The target was an SH3b domain-containing protein from Streptosporangiaceae.

Target sequence, possibly a single domain: MRLSSKTVGALALGGALAASLLSAPAASAAALPGCPAPRTANVDDGTGVMRGSFNLKTAPYAACGNVAKLHRGQVLYFHCWTRNRYGKHWVFARVKGTGTYGWMSLDNLTSIKNSRLTFCPGEDHRRG

Starting nanobody, numbered sequentially along the chain: EVQLVESGGGVVQPGGSLRLSCAASGFLLGYQAMSWVRQAPGKGPEWVSYIIDPMGIIRYADSVKGRFTISRDNSKNTLYLQMNSLRPEDTALYYCAKPKGIDPGSTFDLSSQGTLVTVSS

Here is the predicted structure of the unmutated complex.
Amino acid sequence: MRLSSKTVGALALGGALAASLLSAPAASAAALPGCPAPRTANVDDGTGVMRGSFNLKTAPYAACGNVAKLHRGQVLYFHCWTRNRYGKHWVFARVKGTGTYGWMSLDNLTSIKNSRLTFCPGEDHRRG
Amino acid sequence: EVQLVESGGGVVQPGGSLRLSCAASGFLLGYQAMSWVRQAPGKGPEWVSYIIDPMGIIRYADSVKGRFTISRDNSKNTLYLQMNSLRPEDTALYYCAKPKGIDPGSTFDLSSQGTLVTVSS
Repeated sequence: MRLSSKTVGALALGGALAASLLSAPAASAAALPGCPAPRTANVDDGTGVMRGSFNLKTAPYAACGNVAKLHRGQVLYFHCWTRNRYGKHWVFARVKGTGTYGWMSLDNLTSIKNSRLTFCPGEDHRRG
Repeated sequence: EVQLVESGGGVVQPGGSLRLSCAASGFLLGYQAMSWVRQAPGKGPEWVSYIIDPMGIIRYADSVKGRFTISRDNSKNTLYLQMNSLRPEDTALYYCAKPKGIDPGSTFDLSSQGTLVTVSS
């Protein structure tokens, strides 16, 4: 797997390099199937504010589906946290003033208050 | 475009059953609190039920508890209301709604046009 992907003009390589292209390994030999997410519960009383425009996600991964596009200044009511397989913290939350729920990365939040990073009940922390 | 389209209304006898459907487009039902609301002739709107599937939260108005069941099928992006043991006082225009909050009295961003349920002999 090459680190310098997105290089233009290298299409005419000889041989069958088409194996495993985005059907097999991203972080291990086996691809992560679908977009896994733990069970959720309202166990974290924290809040946070969107620091810019980012999509609320269907699972705690940037590559997964979009629930809604959020904008700077929107407030999230936290429910529970997970650490995804890349070690990134994501929170399951409700958007203030709506009935919309989804996952947001900690990297996209500011002004976090009253959160103890309480993990979702189905979280497996062994992976790390 | 965001839409809610309901179906399944009709005329049934007392004690009968109907299943209402509400198909959503332009947003994911599985990540949205959703409500059923009804309006009987000559009365104001009455909240019937809501569901917040990712949180496992389902609530019913006392007048329908034990007789009505809210559910959804996320693969079809469709909300359902199974209505059993129907009574004449259940006669109303029923519609589904995308609420702005999670309280029973919340206002909503969007509602369907409604489907008439008539319970009479």

All structures and binding effects described here were computed, and none was measured.

Step 1, L28V in the binder's CDR1, came out behind the starting sequence in the prediction. L28 had only grazed target T58, N66 and V67, and the variant could not be placed reliably. The shorter valine may have fallen short of this patch, though such faint contacts explained little.

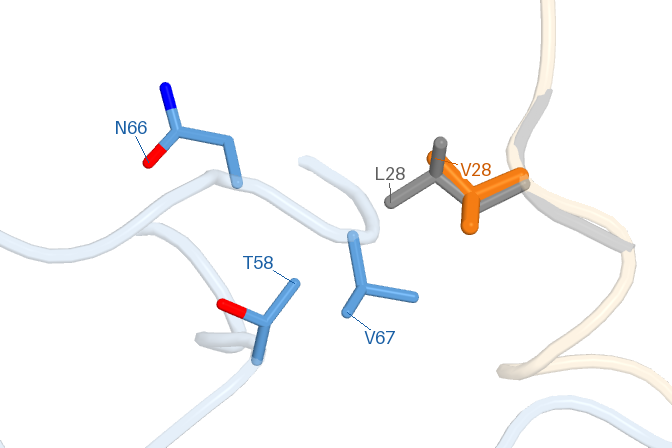
L28V overlaid on the parent pose near target T58, N66 and V67, with the old side chain gray, the new one orange and target residues blue. In every panel, a dashed line is a polar contact in that particular model; some don't hold up in repeat predictions, and the text doesn't count them.

In step 2, the CDR1 edit A33V scored below the parent sequence. A33 had rested against target G99, their backbones joined by a hydrogen bond. With valine, no dependable pose emerged, suggesting that this close approach left little room for a branched side chain.

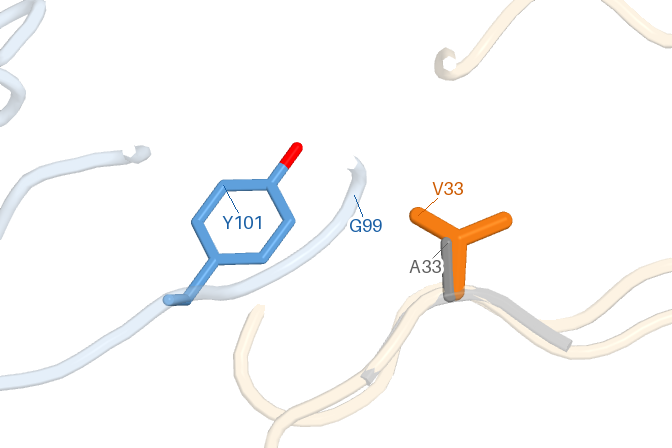
A33V beside target G99 and Y101.

Step 3 paired L28F with Y31F, and computed binding went down. Binder Y31 had lain against target T58, V67 and Y101, hydrogen bonding to the T58 backbone through its hydroxyl and to Y101 backbone to backbone. The edits removed that hydroxyl and enlarged the lightly engaged residue 28. The resulting pose was uncertain, and neither edit could be blamed alone.

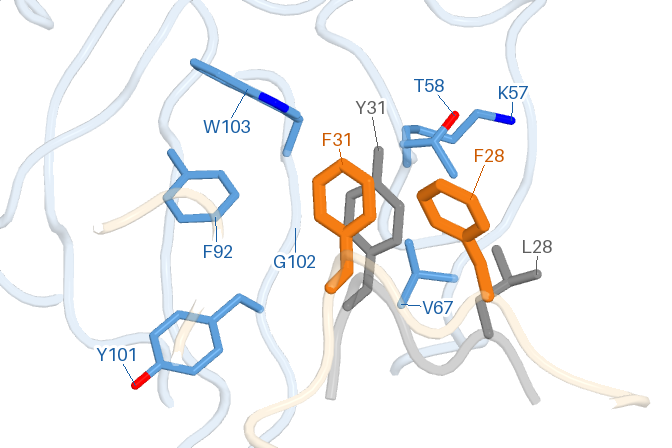
L28F and Y31F with target residues including T58, V67, F92 and Y101.

Step 4 made K100Q in CDR3, which underperformed in silico. K100 had formed a main-chain hydrogen bond with target T98, while the variant had no well-defined placement. Glutamine could in principle have made the same bond, so the contacts left the loss unexplained.

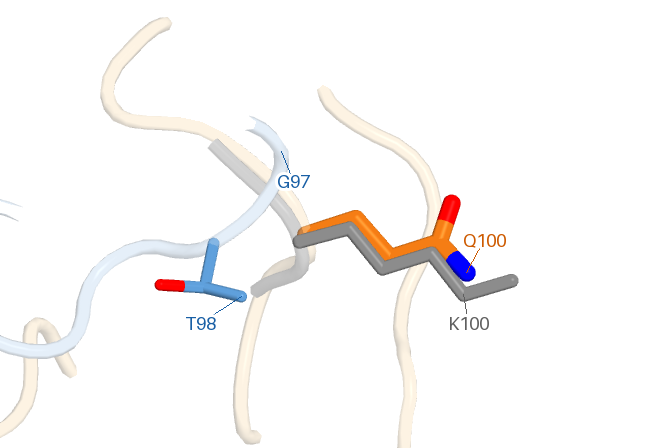
K100Q near target G97 and T98.

Step 5, P54V in CDR2, came out ahead in the prediction and entered the parent sequence. Valine kept proline's backbone hydrogen bond to target T40 and its contact with F92, and it also reached Y101. A branched hydrophobic side chain plausibly fitted these two aromatic strand residues more fully. Elsewhere, binder L28 settled against target V67, Q32 against G99 and M55 against T40, while binder I102 left target R94.

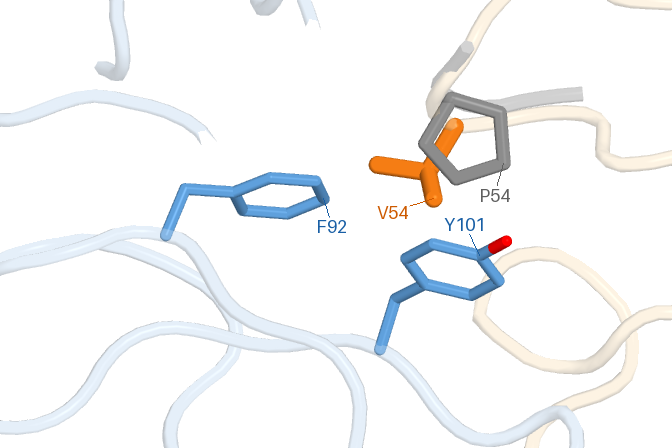
P54V with target F92 and Y101.

With I102P in CDR3, step 6 sent computed binding sharply up, and the edit was carried forward. Isoleucine had been leaning on target Y101, whereas proline lay against the strand residue R94. The binder repositioned, and its M55 lost touch with target T40. Proline restricts backbone motion, so it may have held CDR3 in a favorable shape while offering arginine a compact nonpolar surface.

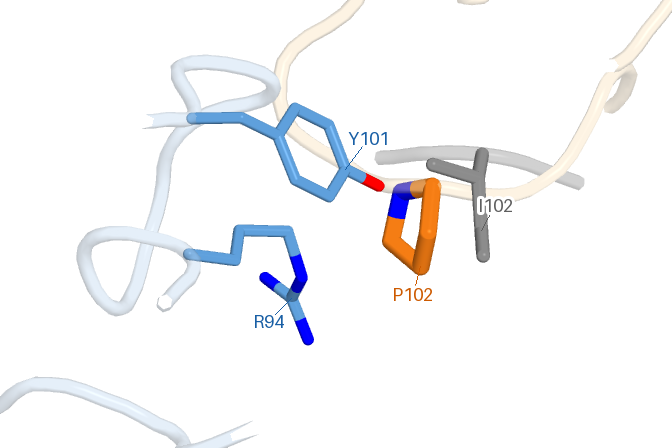
I102P near target R94 and Y101, with the previous binder overlaid on the new pose.

Step 7 tried P102V, which scored below the new parent sequence. In a shifted pose, valine retained the contact with target R94 and added Y101. Touching more of the target was evidently not enough, which supported the idea that proline's value lay in shaping the loop.

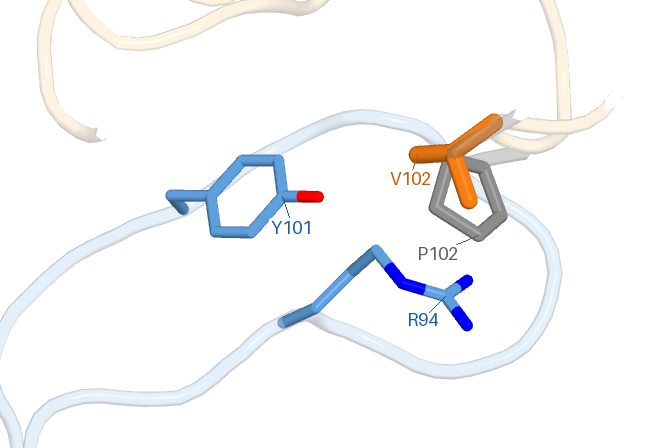
P102V beside target R94 and Y101.

In step 8, D109Y near the end of CDR3 was predicted to destabilize the complex. Aspartate had made no lasting contact with the target. Tyrosine hydrogen bonded to the backbone of target G97 and lay against T98, but the binder also moved. That rearrangement, or the loss of the negative charge, may have cost more than the new contacts returned.

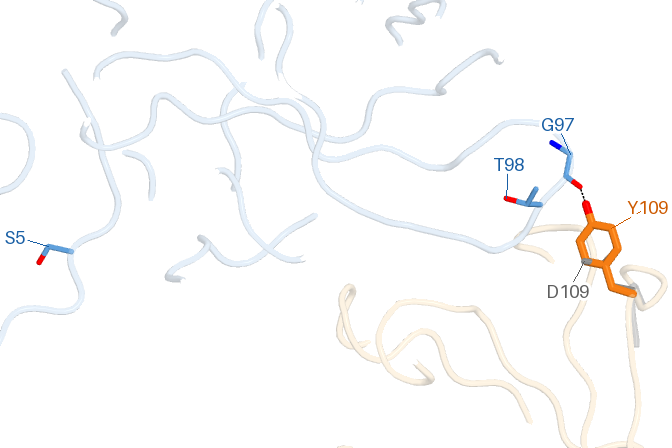
D109Y with target S5, G97 and T98.

Step 9, T107G in CDR3, left computed binding about level and was not kept. Although the pose changed, neither residue engaged the target consistently, so the threonine side chain seemed to contribute little.

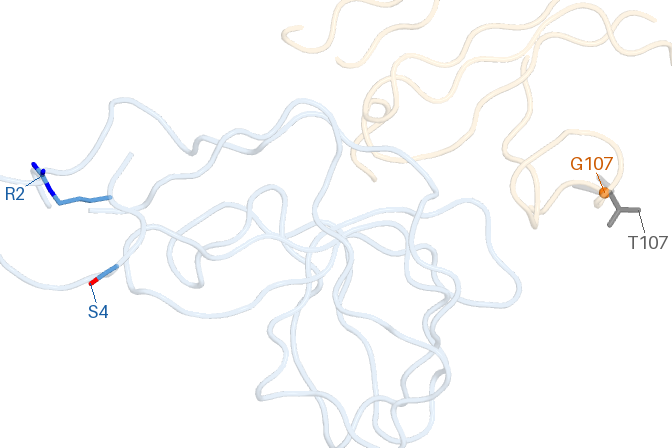
T107G with target R2 and S4.

K100Y, in step 10, came out behind in the prediction. The main-chain hydrogen bond to target T98 survived, and another formed with G99 as the binder shifted. These contacts did not account for the decline. Since glutamine had also lost ground here, lysine's positive charge or long flexible chain may have mattered.

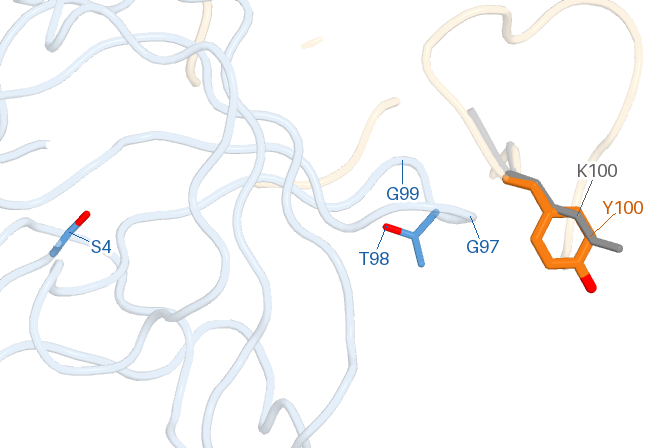
K100Y near target S4, G97, T98 and G99.

Step 11 introduced Q32Y in CDR1, and the variant scored far below the parent sequence. Q32 had nestled against target G99 and hydrogen bonded to both its backbone and T100. The tyrosine variant yielded no trustworthy pose. A bulky, rigid ring probably could not reproduce the fit of glutamine's slender polar side chain against this target loop.

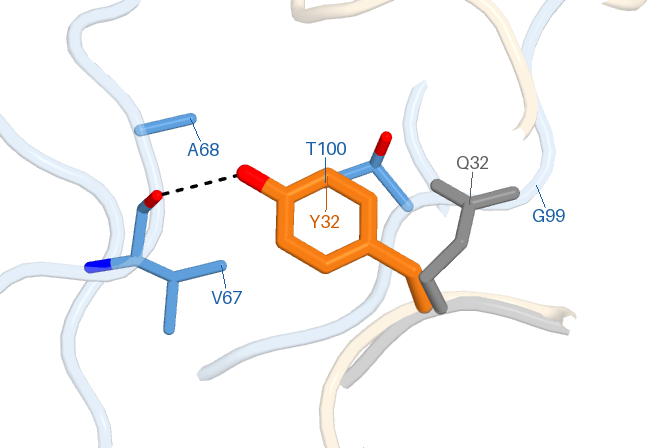
Q32Y with target V67, A68, G99 and T100.

Step 12 combined P99M and F108I in CDR3 and outperformed the parent sequence in silico, so both edits were kept. P99 had only brushed target T98 and G99, whereas M99 formed a main-chain hydrogen bond with G99. Residue 108 made no persistent target contact before or after. The pose shifted, and binder M55 reached target N42. Replacing proline frees a backbone NH and loosens the chain, which may have allowed the new bond, but neither edit was tested alone.

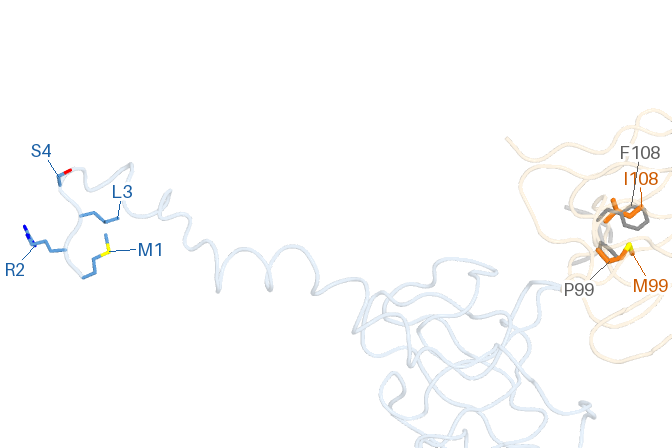
P99M and F108I with target M1, R2, L3 and S4.

In step 13, Y31W together with M99H drove computed binding steeply down. Binder Y31 had bridged target T58, V67 and Y101, and M99 had bonded to the target's G99 backbone. The variant could not be positioned with confidence. Tryptophan may have been too large for the tyrosine site, or histidine may have disturbed CDR3, and the two effects could not be separated.

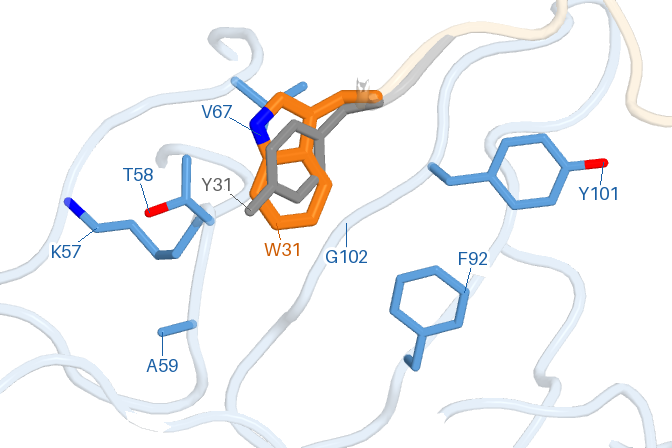
Y31W overlaid on the parent pose, with target residues including T58, V67, F92 and Y101.

Step 14, L28I, scored about even with the parent sequence, which stayed in place. Leucine had sat against target V67, while its isomer only skimmed T58, N66 and V67. Binder M55 also lost its contact with target N42. Neither contact appeared decisive.

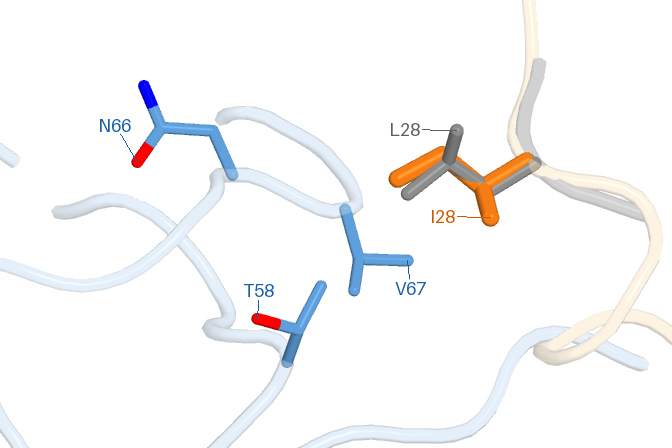
L28I beside target T58, N66 and V67.

Step 15 joined L28R to Y31F, with little change in predicted binding, and neither edit was adopted. Where leucine had met target V67, arginine stretched along T58, N66 and V67 and hydrogen bonded to the N66 backbone. F31 preserved tyrosine's packing and its main-chain bond with target Y101 but lacked the hydroxyl bond to T58. Binder M55 again parted from target N42. The gains at 28 may have offset the loss at 31, and in this pairing the hydroxyl was dispensable.

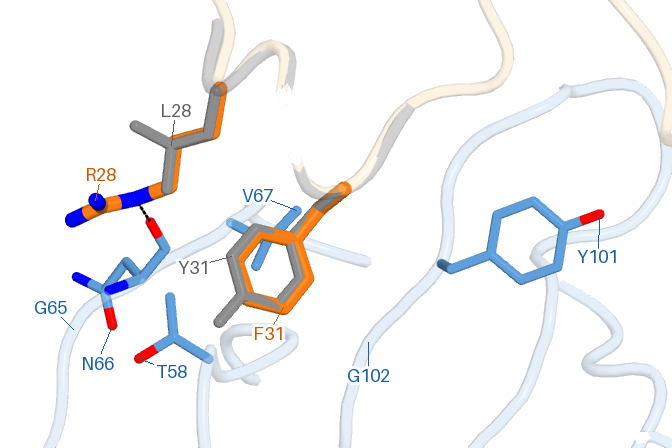
L28R and Y31F with target residues including T58, N66, V67 and Y101.

In step 16, P102W underperformed in silico. Tryptophan lay against target R94 as proline had, and binder K100 gained a main-chain hydrogen bond with target G99, so the contacts offered no clear cause. As with valine, losing proline's backbone constraint was a plausible explanation.

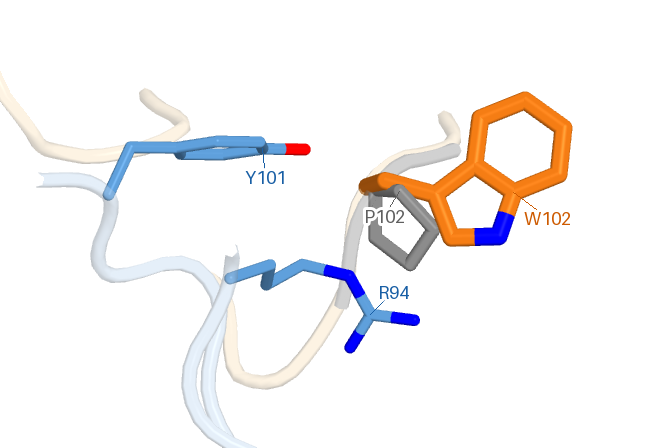
P102W near target R94 and Y101.

The best design overall came from step 12 and carried P54V, P99M, I102P and F108I. It scored far above the starting nanobody, with a confidently predicted interface.

Its sequence: EVQLVESGGGVVQPGGSLRLSCAASGFLLGYQAMSWVRQAPGKGPEWVSYIIDVMGIIRYADSVKGRFTISRDNSKNTLYLQMNSLRPEDTALYYCAKMKGPDPGSTIDLSSQGTLVTVSS

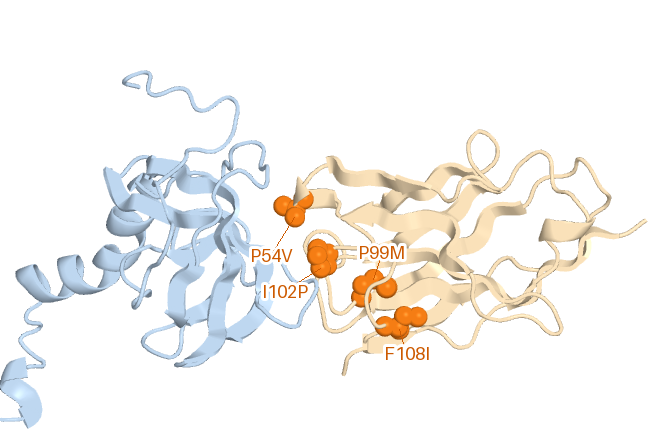
The whole final complex, with the target pale blue, the binder pale orange and the side chains changed from the start as orange spheres.

Taken together, the predictions favored a binder that followed the target's T98–T100 loop closely. Binder A33, M99 and K100 supplied main-chain hydrogen bonds there, and Q32 bonded to target G99 and T100. The preferred side chains were a slim polar one at 32, a small one at 33 and lysine at 100, with methionine replacing proline at 99 when accompanied by I108.

On the target's strands, the models favored hydrophobic cover. A tyrosine at binder 31, or phenylalanine when paired with R28, lay over target V67 and Y101. Binder I52, V54 and M55 together covered target H79, F92 and Y101, and proline at 102 was the best tested partner for target R94. Binder position 28 accepted leucine or isoleucine, and 107 tolerated glycine.

The predictions most strongly disfavored tyrosine at 32 and the W31/H99 pair. They also counted against valine at 28 or 33, the F28/F31 pair, tyrosine at 109, and the tested replacements of K100 and P102. Several of those variants added contacts and still fell behind, suggesting that loop shape and close fit mattered more than extra points of contact.